# Fitting a nanobody to a DUF4286 protein

The target was a DUF4286 domain-containing protein from Marinifilaceae. Its binding site combined a helical stretch with neighbouring strands, offering hydrophobic side chains alongside polar and charged ones.

Target sequence: MIIYNTSYLIENSMEKDFCEWMKAKFIPLLKETGTFSSSYFCKVMVATEDDGLTYSLQLLFKNKDLFTKYLCSFEPRTKAVFQAKYKTDVMTFSTLLEEA

Starting nanobody: DVQLVESGGGLVQPGGSLRLSCAASGFTTRNSVEGWFRQAPGKEREFIGAIFVLWGTTYYADSEQGRFTISRDNSKNTLYLQMNSLRPEDTAVYYCAKYDVVASSPGPGEDLYYWGQGTLVTVSS

Computed backbone of the complex, before any changes:
Amino acid sequence: MIIYNTSYLIENSMEKDFCEWMKAKFIPLLKETGTFSSSYFCKVMVATEDDGLTYSLQLLFKNKDLFTKYLCSFEPRTKAVFQAKYKTDVMTFSTLLEEA
Amino acid sequence: DVQLVESGGGLVQPGGSLRLSCAASGFTTRNSVEGWFRQAPGKEREFIGAIFVLWGTTYYADSEQGRFTISRDNSKNTLYLQMNSLRPEDTAVYYCAKYDVVASSPGPGEDLYYWGQGTLVTVSS
């Protein structure tokens, strides 16, 4: 099991519109790739929201070949769609995890 | 910065073979995708295939018909495209590209791809 986690750092005022767009547009776009088996879109629970909010999107791939297919064939386009929507307003970073 | 330099392009007859090279220099990471693209005159850039460097796993575009093979020499930090059974329709400028899979960028406006300058392949009698 390969887990591809992307964290999104957003300002508090963006939360409603960000979550709506992620659920209505972006996550469905990702699901159309047919590469991951499960996804979780979660708010990261923190002690204070004074400095903004963090959301996590985890994509779960059954094996390395499916993740390689997603990276090589789909991610450049899906990242371009995200960048066109949010440009520099949302900071992102990604991590790659393998089930122990 | 990462720099990518393609080489190996040139004139080749139909049915011939050619191997393109892409040497990467500067700061690099194995958590990256390295790929080949091409752009024929008057057409949009077309994805050929790529390798996830960390695992050595490859993926080829669905339109690819088994004539092209991607490989990598990790000791030389060099990506290869072996092209066989070349056709006039393969005439294009060929580009290598690299992006970091897990590295964060300061925002979505940053270009995650590093591109080479391209190498011309002409398939003609």

Every structure and outcome here came from computational prediction, and none from an assay. Numbering runs sequentially along each chain, without an antibody scheme.

At the start, the binder's CDR2 lay mainly against the target's helical stretch, while its CDR3 reached both helix and strands.

## Round 1: W to F at position 55

With W to F at position 55, the binder was predicted to engage the target more strongly than the starting design did. Both CDR2 rings rested against target I2, K64, F67 and L96, so the smaller, less polar one may simply have fitted better. Elsewhere, binder P106 gained a backbone hydrogen bond to target Q83, binder L112 met target P76, and binder F47 left target C72. This variant became the current lead.

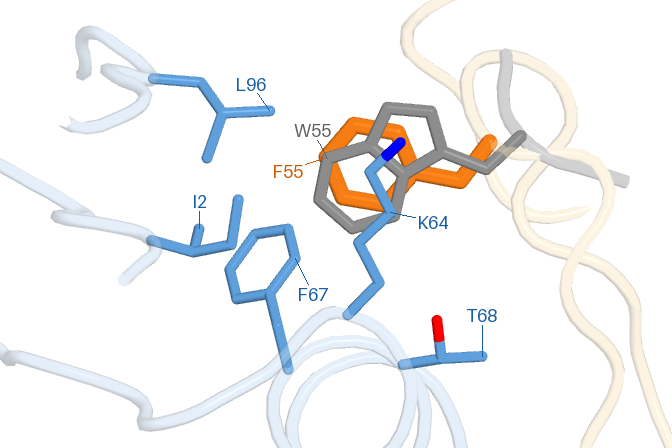
W to F at position 55, with the old side chain gray, the new one orange, and target I2, K64, F67, T68 and L96 blue. Here and below, any dashes link polar atoms that lie close in one sampled model; the discussion ignores those that don't recur across predictions.

## Round 2: S to A at position 104

The binding prediction for S to A at position 104 was essentially no change. Either CDR3 residue only grazed target T92, suggesting that the hydroxyl contributed little. Binder P106 lost its bond to target Q83 without evident cost. The lead kept serine.

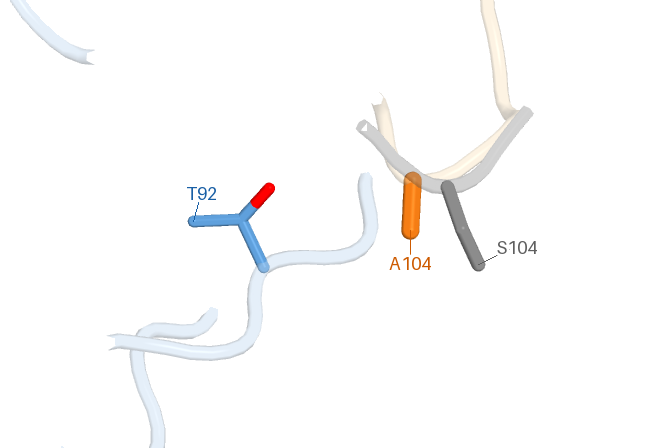
S to A at position 104, beside target T92.

## Round 3: Y to G at position 59

After Y to G at position 59, predicted recognition of the target was poorer. The CDR2 tyrosine had covered target K69, C72 and S73 and hydrogen-bonded to S73, whereas glycine scarcely reached target T68 and C72. Losing the side chain probably cost more than binder F47 recovered by returning to target C72. Tyrosine stayed.

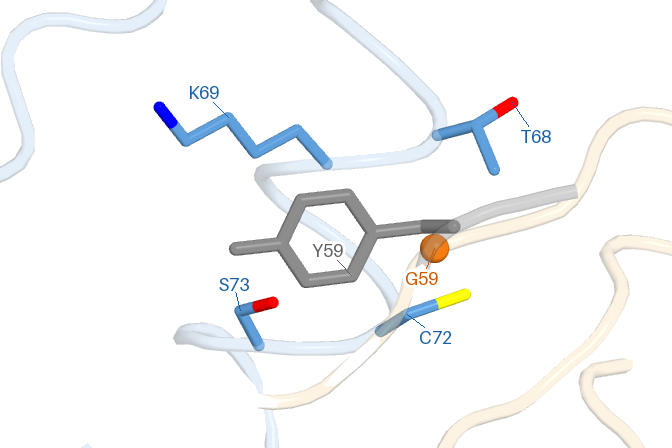
Y to G at position 59, with target T68, K69, C72 and S73.

## Round 4: L to I at position 54

Between the current lead and the variant with L to I at position 54, the better predicted binder was the lead. The CDR2 leucine brushed target L96, while isoleucine made no lasting contact. Among other shifts, binder Y99 traded its hydrogen bond to the target's L71 backbone for one to target K79. Branching nearer the backbone may have disturbed the loop.

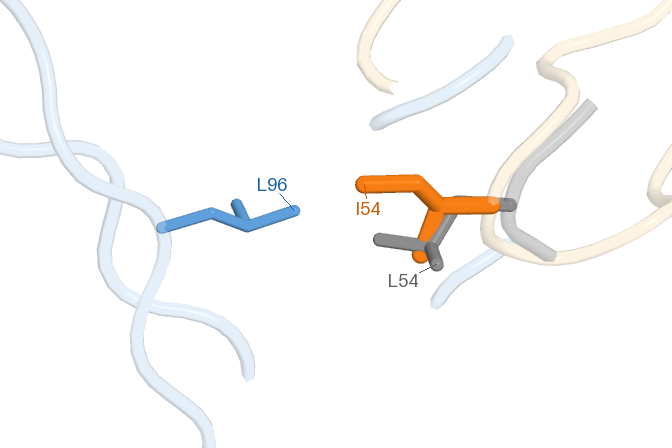
L to I at position 54, near target L96.

## Round 5: A to I at position 50

With A to I at position 50, the binder was predicted to engage the target far less strongly than the current lead did. The CDR2 alanine sat against target C72. The variant could not be placed reliably, leaving its contacts unknown, but a space suited to a methyl group plausibly had no room for isoleucine. Alanine remained.

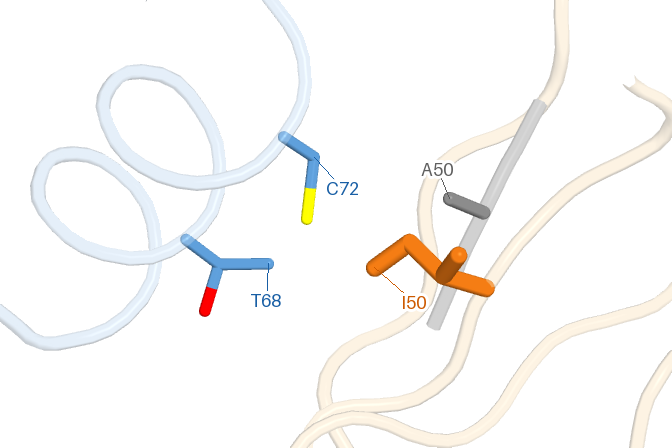
A to I at position 50, with target T68 and C72.

## Round 6: S to P at position 104

The computed verdict on S to P at position 104 was a gain in binding. Proline, like serine, only skimmed target T92, so the contacts did not explain it. Since alanine had made little difference, proline's ring may have helped by restraining CDR3 in a useful shape. The mutation joined F55 in the current lead.

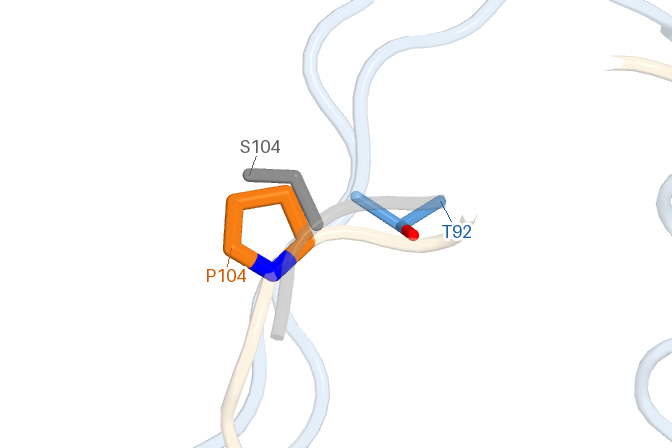
S to P at position 104, beside target T92.

## Round 7: G to D at position 107

With G to D at position 107, modelled recognition was intact. The CDR3 glycine had lightly touched target Q83, and aspartate formed a backbone hydrogen bond to it. Such a bond may bring little net benefit when it replaces bonds to water. The mutation was not carried forward.

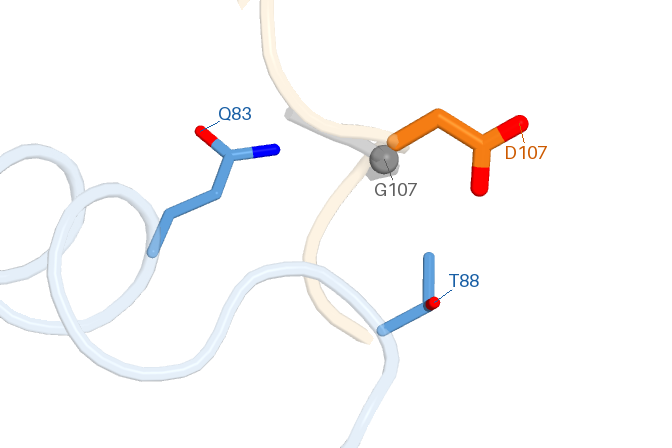
G to D at position 107, with target Q83 and T88.

## Round 8: V to I at position 102

Of the current lead and the variant with V to I at position 102, neither was clearly the better predicted binder. Both branched side chains leaned from CDR3 onto target S94, and the extra carbon apparently added nothing useful. Valine stayed.

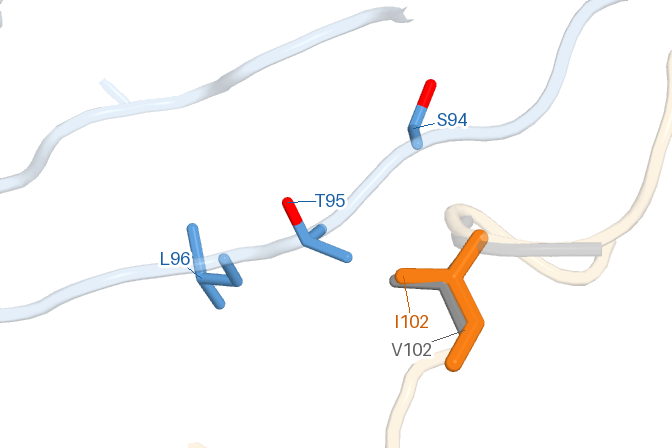
V to I at position 102, along target S94, T95 and L96.

## Round 9: L to I at position 54

Tried with P104 now in place, L to I at position 54 gave weaker predicted engagement than the current lead. The faint touch on target L96 vanished again, although binder G107 gained a backbone hydrogen bond to target Q83. The shifts elsewhere differed from those in round 4, hinting at a local cause such as loop shape. Leucine was retained.

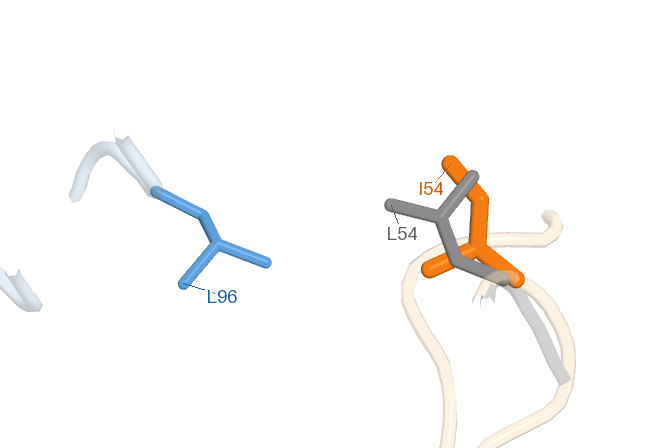
L to I at position 54, with target L96.

## Round 10: F to I at position 52

The binding prediction for F to I at position 52 was a large loss. The CDR2 ring had bridged target F67 and L71 in the helix and L96 in a strand. Isoleucine met target F67, T68 and L71 but missed L96. Binder Y99 also exchanged its bond to the target's L71 backbone for bonds to target E75 and K79. The patch seemed to need the ring's reach and flat face, and the lead kept phenylalanine.

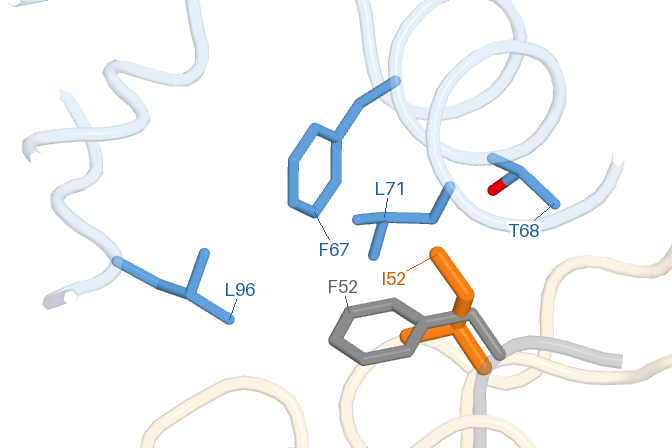
F to I at position 52, among target F67, T68, L71 and L96.

## Round 11: V to M at position 101

After V to M at position 101, computed recognition was poorer. The CDR3 valine had nestled against target Y4 and L71, with a backbone hydrogen bond to Y4. Methionine additionally reached target F67 and L96, but its backbone bonded to target K79 instead, and binder V102 left target S94. The longer side chain may have displaced the loop, and it was set aside.

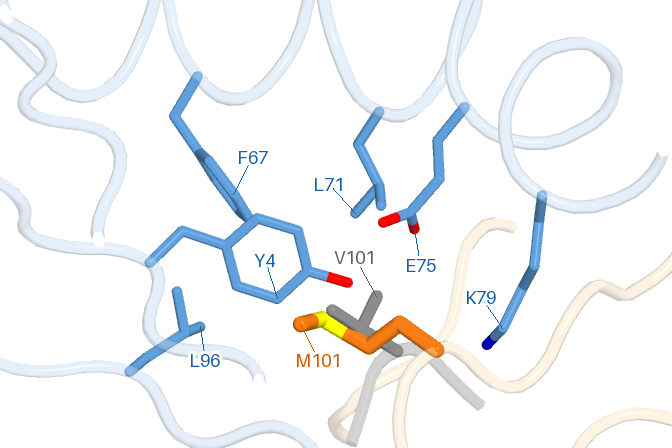
V to M at position 101, among target Y4, F67, L71, K79 and L96.

## Round 12: P to S at position 106

Between the current lead and the variant with P to S at position 106, the lead was expected to bind better. Proline's backbone hydrogen bond to target Q83 gave way to a serine contact with target M91, and binder S105 paired backbones with target T92. Losing the Q83 bond had been harmless in round 2, so a looser or rearranged CDR3 seemed the likelier cause.

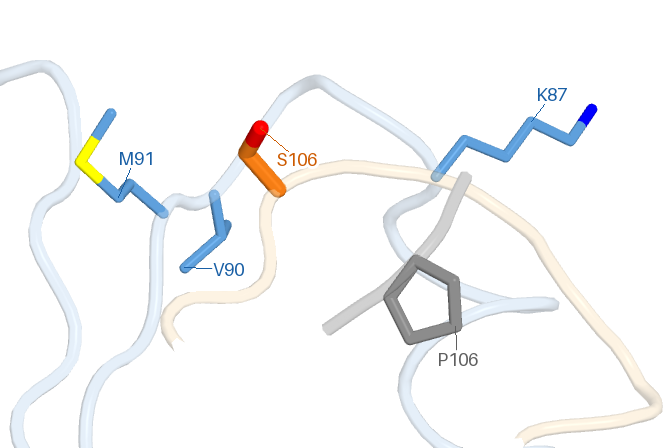
P to S at position 106, with the old binder laid onto the new pose near target K87, V90 and M91.

## Round 13: V to L at position 101

With V to L at position 101, the binder was predicted to engage the target less strongly than the current lead did. Leucine kept target Y4 and L71 and added F67, but the backbone bond to Y4 disappeared, and binder V102 again left target S94. As with methionine, extra bulk appeared to compromise the loop's seating. Valine remained.

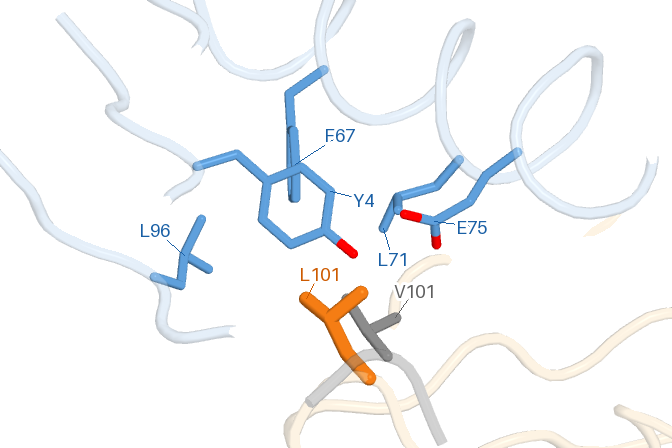
V to L at position 101, among target Y4, F67, L71, E75 and L96.

## Round 14: V to T at position 102

The computed verdict on V to T at position 102 was no appreciable change in binding. Threonine, shaped like valine but bearing a hydroxyl, preserved the contact with target S94, although binder L112 slipped off target K79. This position seemed tolerant of some polarity. The lead was unchanged.

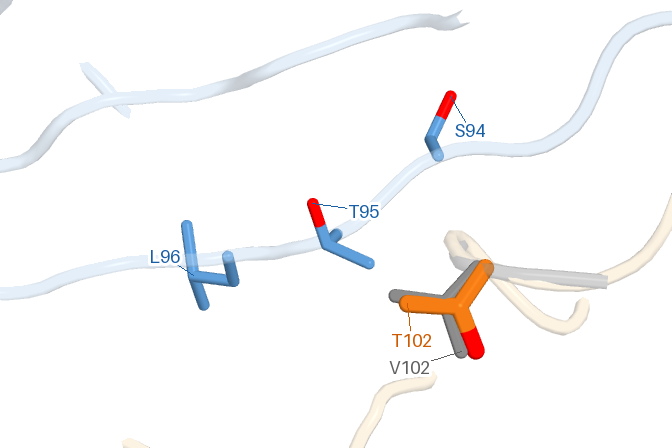
V to T at position 102, along target S94, T95 and L96.

## Round 15: P to G at position 108

With P to G at position 108, predicted recognition was better. The CDR3 proline had rested on target K87 and T88, whereas glycine lay lightly beside target P76, K79, A80 and Q83. Binder G109 gained a backbone-to-backbone hydrogen bond with target P76, while binder L112 left target K79. Glycine's freedom probably let the loop settle toward the helix. This became the current lead.

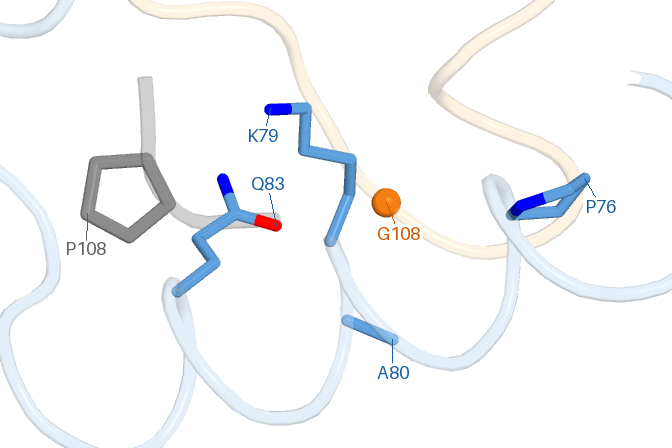
P to G at position 108, with the old binder laid onto the new pose near target P76, K79, A80 and Q83.

## Round 16: Y to N at position 59

Of the current lead and the variant with Y to N at position 59, neither stood out in predicted binding. Tyrosine had covered target K69, C72 and S73, while asparagine contacted target T68, K69 and C72 and hydrogen-bonded to S73. Taken with the glycine result, this suggested that reaching the helix mattered more than having a ring. The lead kept tyrosine.

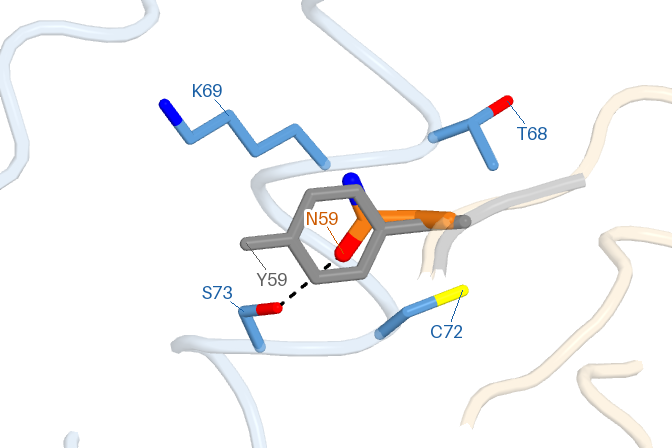
Y to N at position 59, with target T68, K69, C72 and S73.

## Round 17: L to F at position 112

With L to F at position 112, modelled engagement was far weaker than for the current lead. The CDR3 leucine had fitted against target E75 and P76. Phenylalanine lay on target K79 instead, and binder G109 lost its backbone bond with target P76. Despite new hydrogen bonds elsewhere, the bulky ring may have unseated this part of the loop. Leucine stayed.

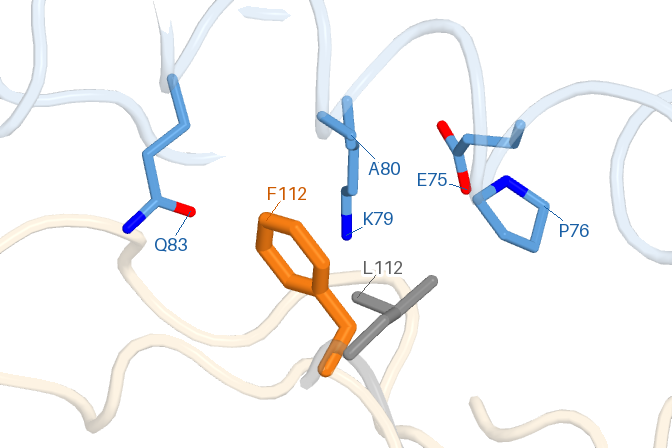
L to F at position 112, near target E75, P76, K79, A80 and Q83.

## The design with F55, P104 and G108

The best design overall was the lead from round 15, combining W to F at position 55, S to P at position 104 and P to G at position 108. It was predicted to bind far better than the start, with a confidently modelled interface.

Final sequence: DVQLVESGGGLVQPGGSLRLSCAASGFTTRNSVEGWFRQAPGKEREFIGAIFVLFGTTYYADSEQGRFTISRDNSKNTLYLQMNSLRPEDTAVYYCAKYDVVAPSPGGGEDLYYWGQGTLVTVSS

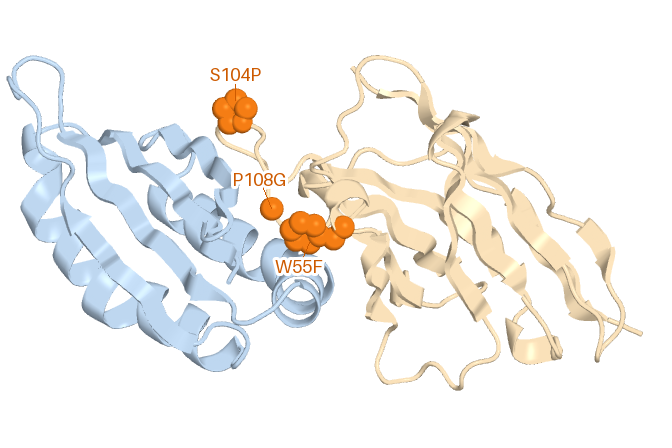
The whole final complex, with the target pale blue, the binder pale orange, and side chains that differ from the start as orange spheres.

## What this target wanted from a binder

In CDR2, the predictions favored phenylalanines at binder positions 52 and 55, together covering the hydrophobic patch of target I2, F67, L71 and L96. They favored a small alanine at binder position 50 against target C72, leucine at 54, and a side chain at 59 able to reach the helix, either tyrosine or asparagine. Binder T57 hydrogen-bonded to target T68, but was never varied.

In CDR3, they favored a compact valine at 101 against target Y4 and L71, and leucine at 112 against target E75 and P76. Binder position 102 accepted valine, isoleucine or threonine. Prolines at 104 and 106 with glycine at 108 appeared to put stiffness and freedom where each was useful, in a loop whose backbone bonded to target T92 and P76. Binder Y99 and Y113 also met the helix, though neither was tested.

The predictions weighed most heavily against isoleucine at binder positions 50 and 52 and phenylalanine at 112. They also disfavored isoleucine at 54, glycine at 59, serine at 106, and longer side chains at 101, even though those longer chains touched more of the target.